# Shaping a minibinder for the acetylase RimI

A phenylalanine on a target helix, touched by four side chains of the starting binder, marks this site on the ribosomal protein S18 acetylase RimI from Cryptosporangium. The binder is a helical protein of 90 residues. All structures and binding effects described here come from computer prediction, not from experiment.

Target sequence: MKHHDPTAPLPPEYRIRQCRREDLFGVIHVDAMAFAGHDLFPGFFFVQALDICGDGFLIADFHNEIVGYAIAARRQDEVLQGWILSTGVLPDHQRRGIGSNLTAQVELFLARAGVSATVLTVDPENATALRFYQRLGYEQVSRFPDHFGEREDRILMKRRLN

Starting binder: MTRAQKVRFLKGMGGLFSIPQGRELMRSSPESARRYLRFLDAAAEDLPEELAEADSEEERRDILRIARYVVREHARLRAVLADDVDLPDD

Structure prediction before any mutation:
Amino acid sequence: MKHHDPTAPLPPEYRIRQCRREDLFGVIHVDAMAFAGHDLFPGFFFVQALDICGDGFLIADFHNEIVGYAIAARRQDEVLQGWILSTGVLPDHQRRGIGSNLTAQVELFLARAGVSATVLTVDPENATALRFYQRLGYEQVSRFPDHFGEREDRILMKRRLN
Amino acid sequence: MTRAQKVRFLKGMGGLFSIPQGRELMRSSPESARRYLRFLDAAAEDLPEELAEADSEEERRDILRIARYVVREHARLRAVLADDVDLPDD
Repeated sequence: MKHHDPTAPLPPEYRIRQCRREDLFGVIHVDAMAFAGHDLFPGFFFVQALDICGDGFLIADFHNEIVGYAIAARRQDEVLQGWILSTGVLPDHQRRGIGSNLTAQVELFLARAGVSATVLTVDPENATALRFYQRLGYEQVSRFPDHFGEREDRILMKRRLN
Repeated sequence: MTRAQKVRFLKGMGGLFSIPQGRELMRSSPESARRYLRFLDAAAEDLPEELAEADSEEERRDILRIARYVVREHARLRAVLADDVDLPDD
């Protein structure tokens, strides 16, 4: 029986590269497709993230279509830690190793900047995201009830980078 | 796209237009503007029939919300693209 290896190399028809401003339509589309019914980012978030995170904002391209993204930044006040602010993959392109490759590449970016641990938060009701990060070696380290208001609980997850 | 996905996308694009960098993107990227216009036209295409066939007040409200977003976003896109026009007095 065939099984999918989540650490497998990215299939050759996919490319991961730095996000550019003209990619933001596609990024917002991926966010909408992947996260409808979950926590909402305001649309200006992605423009600000691109301005602030620069090389830590990556996209996955499939035949000139944006099919995934990851956004990461080093903490200003804790230079050995980095945040993954958001990761998304179009539903039709999930389970092909795209999310794990995007995560690995933003972790590499953070490691090059001197980061030794990555943190992120996940909606407790997003079981898919929880399982995804646990499989990548992230551990839950706390839970924040009502972090962003009513029904805005978050799970803080952390992984040490080698 | 589901109605929830459409609403989330339209809110995201509206947020993009709320800051100068997003407006500049549409002025400097005809491809981005065309893709958004095509999305708005497609989102609008089925709305009158969906509204006529809606079974509940909640469903009707959701459809009308999308319709209002589409109208507003068309107007915003036109306004952003029109800012390329020089003013007559200087």

Each round changes the working design, meaning the best binder so far, and is compared with it. Changes are always in the binder, and target residues are marked as such.

## Round 1: R8L, S18M, R35W

R8 forms a salt bridge with target D31 and hydrogen bonds to the target backbone, S18 grazes target F44, and R35 rests on target F25. What happens when all three become hydrophobic?

Prediction: Predicted affinity is much lower, so the starting design stays. M18 settles on target F44, but L8 has no polar links, and F9, W35 and Y36 all slip off target F25. Those losses probably outweigh the gain.

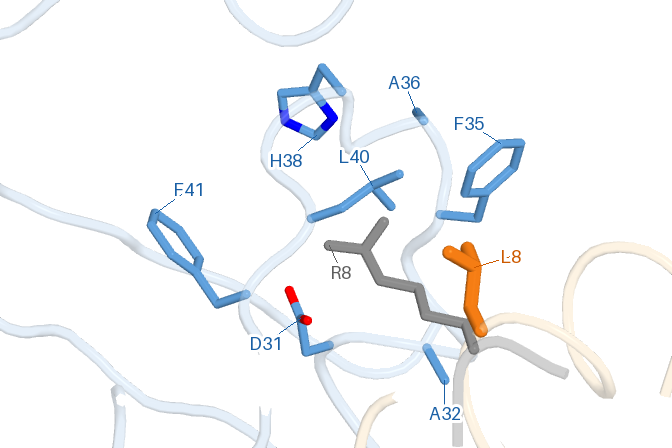
R8L near target D31, A32 and L40, with the old side chain gray, the new one orange and target residues blue. Each close-up shows one of several predicted models, with close polar atoms joined by dashes; the discussion ignores those that don't recur across predictions.

## Round 2: M1F, G12N, Q21R

M1 touches target M33, G12 skims target I28 and G43, and Q21 meets target V47. How do larger side chains fare?

Prediction: The changes lower predicted affinity and are dropped. F1 reaches target H29, N12 hydrogen-bonds to target D31, and binder R21 pairs with target D51. R8 loses target D39 and L40, but the contacts give no clear explanation.

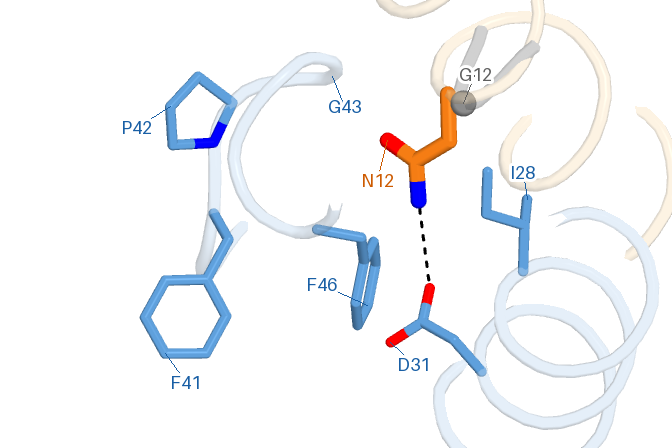
G12N beside target I28, D31 and G43.

## Round 3: Q5N, S18V, Q21N

Q5 hydrogen-bonds to the backbone of target M33, S18 lies near target F44, and Q21 touches target V47. What follows from two shorter amides and a valine?

Prediction: Affinity is predicted to be much lower, and nothing is kept. The binder cannot be placed reliably, so its new contacts are unknown. Asparagine may be too short to preserve Q5's hydrogen bond.

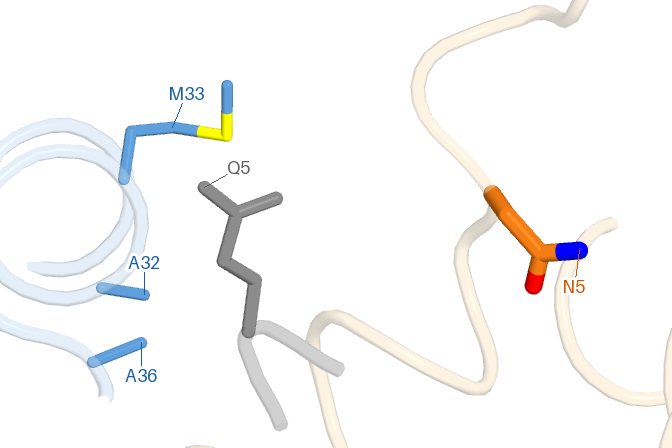
Q5N overlaid on the earlier pose, near target A32, M33 and A36.

## Round 4: S29T, S32D

Both serines brush target E22, and S32 also brushes target F25. What do threonine and aspartate do here?

Prediction: Predicted affinity is higher, and both changes enter the working design. T29 now rests against target E22, and D32 against target F25. Slightly larger side chains may fill space the serines left open, though their contributions cannot be separated.

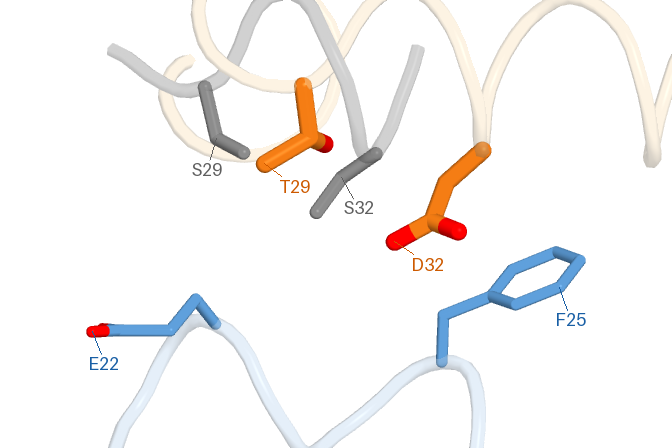
S32D and S29T beside target E22 and F25.

## Round 5: M13I, L16F, M26Y

M13 contacts target F25 and I28, L16 contacts target I28, and M26 contacts target F25. How does this hydrophobic cluster respond to stiffer side chains?

Prediction: The variant has much lower predicted affinity and is discarded. I13 and Y26 keep the old partners, F16 shifts to target L24 and V47, and D32 loses target F25. The new shapes may fit less well despite being largely hydrophobic.

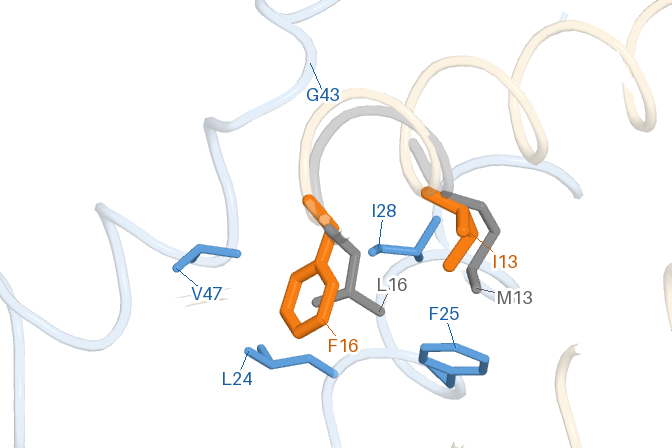
L16F and M13I among target L24, F25, I28 and V47.

## Round 6: R8I, D32L, Y36M

R8 pairs with target D31 and bonds to nearby target backbone, while D32 and Y36 lie against target F25. What comes of making all three nonpolar?

Prediction: Predicted affinity rises, and all three are carried forward. I8 contacts target A32, A36 and G37, L32 covers target L24 and F25, and M36 stays on target F25. G15 gains a backbone hydrogen bond with target F44. Leucine plausibly suits this oily patch better than aspartate, whose charge is costly to bury.

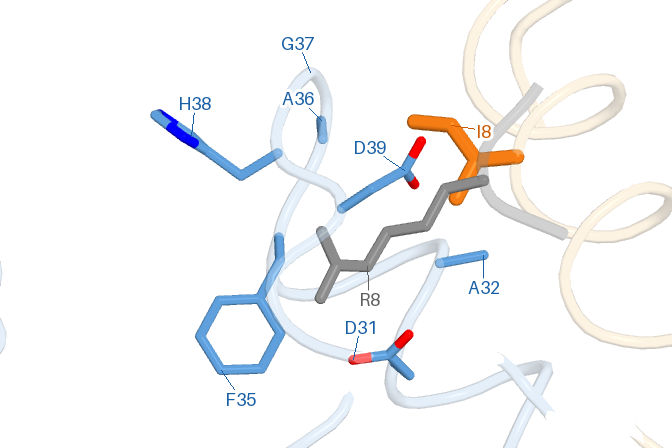
R8I near target D31, A32, A36 and G37.

## Round 7: L16F, R35K

L16 sits among target L24, I28 and V47. R35 lies on target F25 and forms a salt bridge with target E65. Do conservative changes matter here?

Prediction: Computed affinity is lower, so the working design stands. F16 adds target G43, but G15's backbone bond disappears, and K35 keeps target F25 without the salt bridge. Either lost link could be responsible.

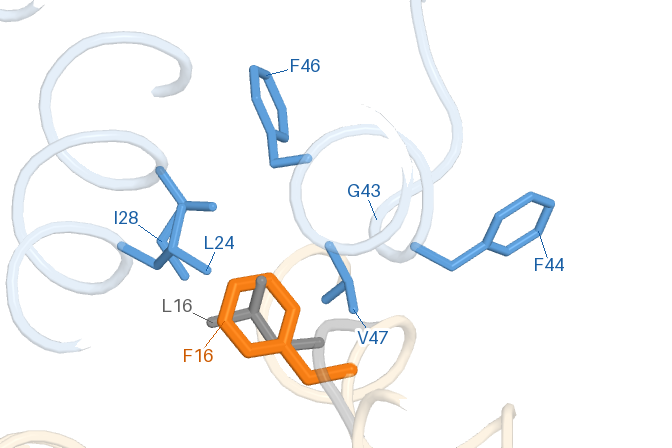
L16F among target L24, I28, G43 and V47.

## Round 8: I8A, L25V, L32D

I8 touches target A32, A36 and G37, L25 touches target R21 and L24, and L32 covers target L24 and F25. What if the first two shrink and the third returns to aspartate?

Prediction: Predicted affinity falls sharply, no dependable pose emerges, and the changes are set aside. Putting a charge back on the hydrophobic patch is a plausible cause, though it is not tested alone.

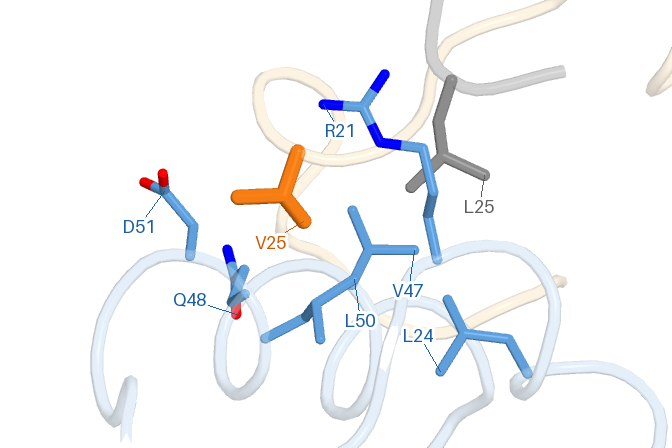
L25V overlaid on the earlier pose, near target R21, L24 and V47.

## Round 9: T29S, L32S, M36Y

T29 contacts target R21 and E22, L32 contacts target L24 and F25, and M36 also meets target F25. What does restoring their starting residues do?

Prediction: The reversal gives much lower predicted affinity and is not kept. Y36 still meets target F25, but the serines only graze the target, and G15's backbone bond is lost. Serine seems too small to fill this region.

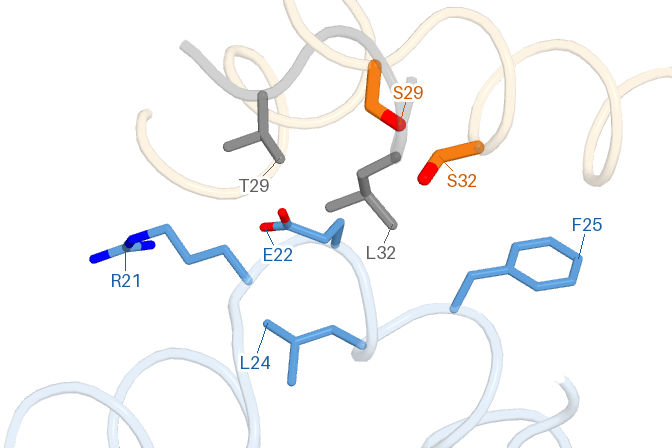
L32S and T29S beside target R21, E22, L24 and F25.

## Round 10: S28F, L32A, R35N

S28 hydrogen-bonds to target R21. L32 and R35 both lie on target F25, with R35 also pairing with target E65. How do one larger and two smaller residues fare?

Prediction: Modelled affinity is much lower, with no trustworthy placement, and the working design stays. Phenylalanine cannot make serine's hydrogen bond, and the shorter residues probably leave target F25 less covered.

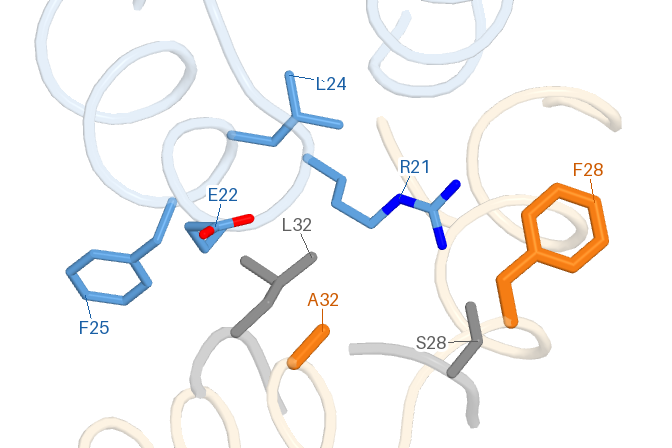
L32A and S28F overlaid on the earlier pose, near target R21, L24 and F25.

## Round 11: M13L, L16F, L25Y

M13 touches target F25, L16 touches target L24, I28 and V47, and L25 touches target R21 and L24. What do a leucine and two rings bring?

Prediction: Predicted affinity is lower, and the changes are dropped. L13 adds target I28, while Y25 adds target V47 and L50 and a hydrogen bond to target D51. However, G15's backbone bond breaks and L32 loses target L24, suggesting that the added bulk shifts the binder.

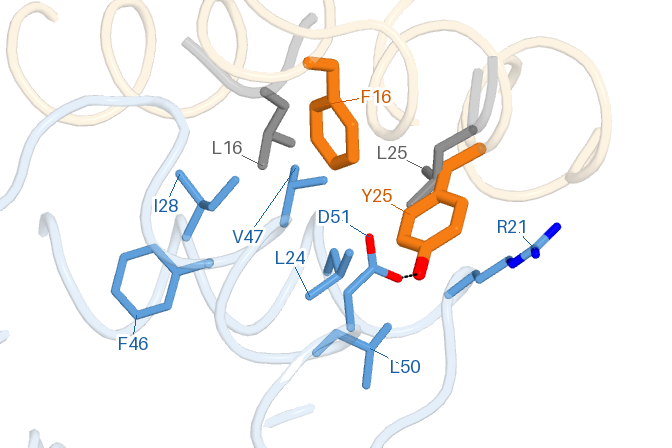
L25Y and L16F among target L24, I28, V47, L50 and D51.

## Round 12: I8A, L25V, S28D

I8 rests on target A32, A36 and G37, L25 rests on target R21 and L24, and S28 hydrogen-bonds to target R21. What happens with two trimmed side chains and a new acid?

Prediction: Affinity is predicted to be higher, and this becomes the working design. A8 keeps target A32 and A36, V25 keeps target R21, and D28 forms a salt bridge with that arginine. Round 8 shared I8A and L25V, so the contrast likely reflects gaining D28, retaining L32, or both.

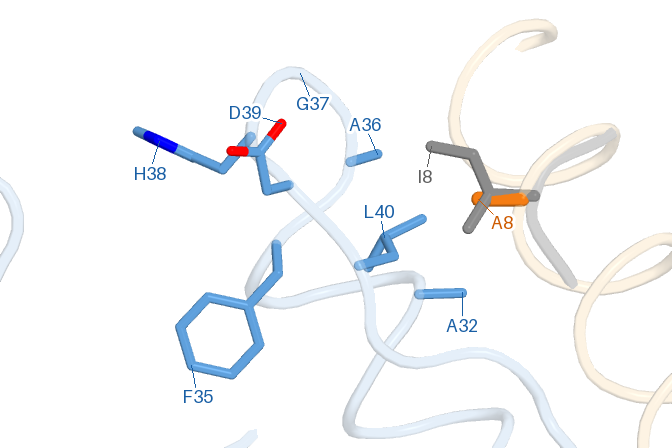
I8A near target A32, A36 and G37.

## Round 13: Q21E, V25W, R35V

Q21 skims target V47, V25 contacts target R21, and R35 engages target F25 and E65. What do an acid, a large ring and a valine do in their places?

Prediction: Predicted affinity is far lower, the pose is uncertain, and nothing carries forward. Valine cannot form R35's salt bridge, and tryptophan may crowd target R21.

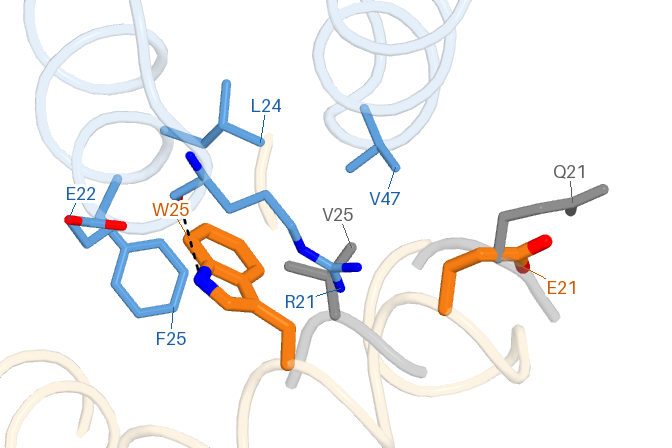
V25W and Q21E near target R21, L24 and V47.

## Round 14: S18L, V25E, R35V

S18 grazes target F44, V25 rests against target R21, and R35 spans target F25 and E65. How does this set, with a glutamate near the target arginine, fare?

Prediction: Much lower predicted affinity rules it out, and no reliable pose is found. Sharing R35V with the previous round makes the lost arginine a suspect, although the other changes may contribute.

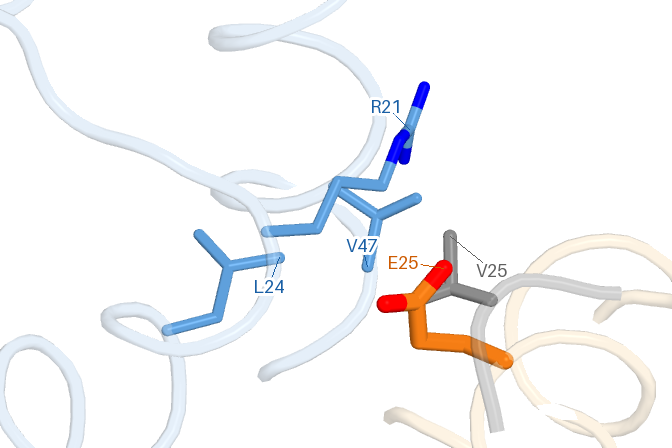
V25E near target R21, L24 and V47.

## Round 15: G15A, T29F

G15 bonds backbone to backbone with target F44, and T29 touches target R21 and E22. What does extra bulk do at these positions?

Prediction: Computed affinity drops steeply, and both changes are discarded. A15 loses the hydrogen bond, and F29 keeps only target E22. Even a methyl group may hinder the close backbone approach that glycine allows, though F29 could also be responsible.

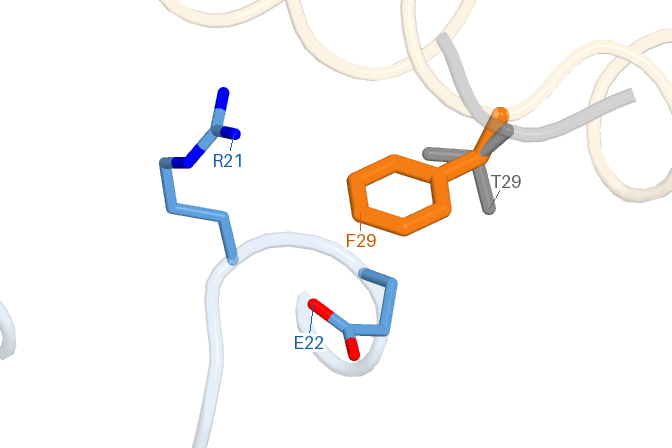
T29F beside target R21 and E22, with the old binder overlaid on the new pose.

## Round 16: A4I, L16E, L32H

A4 just reaches target A36, L16 contacts target L24 and I28, and L32 contacts target L24 and F25. What if the alanine grows and both leucines turn polar?

Prediction: Predicted affinity is much lower, with no credible pose, so the working design is unchanged. Glutamate and histidine are probably poor partners for the nonpolar surface the leucines cover.

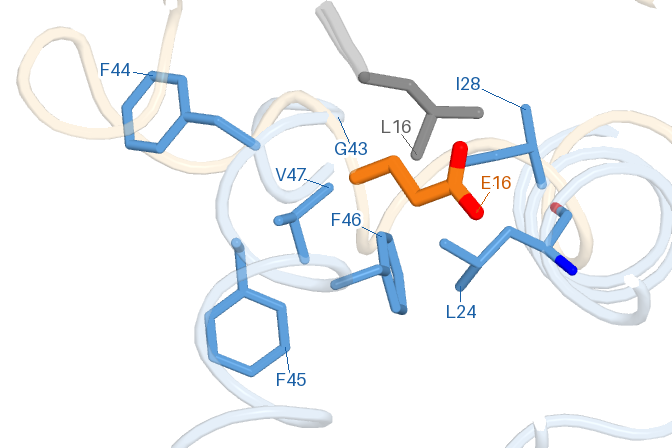
L16E overlaid on the earlier pose, among target L24, I28 and V47.

## Round 17: A8V, E31W, M36L

A8 meets target A32 and A36, E31 sits near the like-charged target E22, and M36 touches target F25. What follows from removing that charge and reshaping the other two?

Prediction: The set is rejected, with much lower predicted affinity. W31 finds no stable partner, V8 keeps only target A32, and L36 stays on target F25. L16, I19 and T29 lose target L24, Q48 and R21 respectively, which may outweigh new contacts elsewhere and any relief from repulsion.

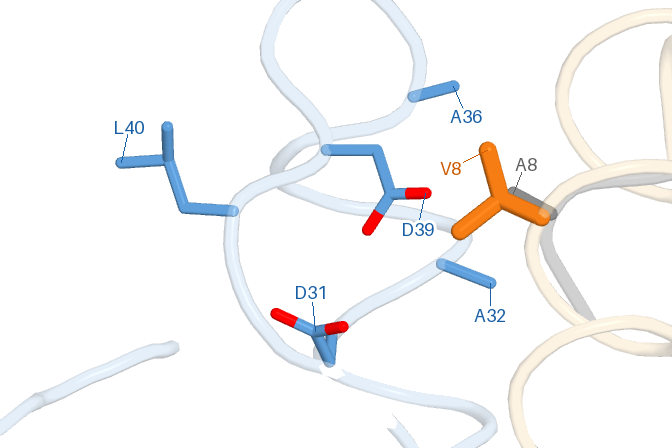
A8V near target A32, A36 and D39.

## Round 18: Q5F, I19L, M36F

Q5 bonds to the backbone of target M33, I19 touches target F44 and Q48, and M36 rests on target F25. How do two phenylalanines and a leucine compare?

Prediction: Predicted affinity is lower, and the working design remains. F5 contacts target H29, A32 and M33 without the hydrogen bond, L19 loses target Q48, and F36 hardly reaches target F25. G15's backbone bond also goes, so the new packing apparently fails to repay the losses.

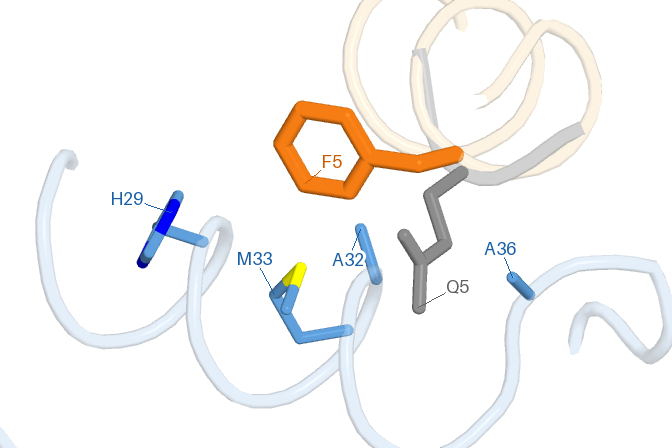
Q5F beside target H29, A32, M33 and A36.

## The final design

The best design overall comes from round 12. It carries R8A, L25V, S28D, S29T, S32L and Y36M, and has a confidently modelled interface and much higher predicted affinity than the start.

Final binder: MTRAQKVAFLKGMGGLFSIPQGREVMRDTPELARRMLRFLDAAAEDLPEELAEADSEEERRDILRIARYVVREHARLRAVLADDVDLPDD

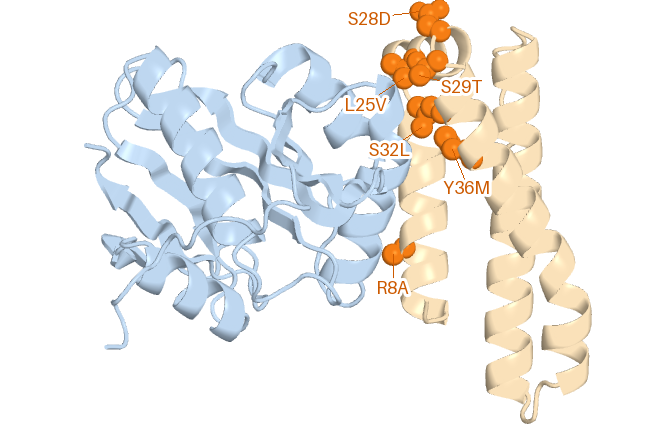
The final complex, with the target pale blue, the binder pale orange and side chains that differ from the start as orange spheres.

## What this target wants from a binder

The predictions favor nonpolar cover over target L24, F25 and I28, supplied by binder F9, L16, L32, M36 and F39. At its edges they favor complementary charges: binder D28 facing target R21, and binder R35 lying across target F25 and pairing with target E65. Modest side chains, V25 and T29, also meet target R21. Elsewhere, binder Q5 and G15 hydrogen-bond to the target backbone, I19 rests on target F44 and Q48, and a small alanine suffices at binder position 8.

Because changes always came in groups, the cautions are inferences. The predictions disfavor replacing binder R35 or G15, putting phenylalanine or a charge at position 16, and exchanging L32 for a small or polar residue. Every variant that introduced an aromatic ring had lower predicted affinity, so the predictions favor a close fit over added bulk.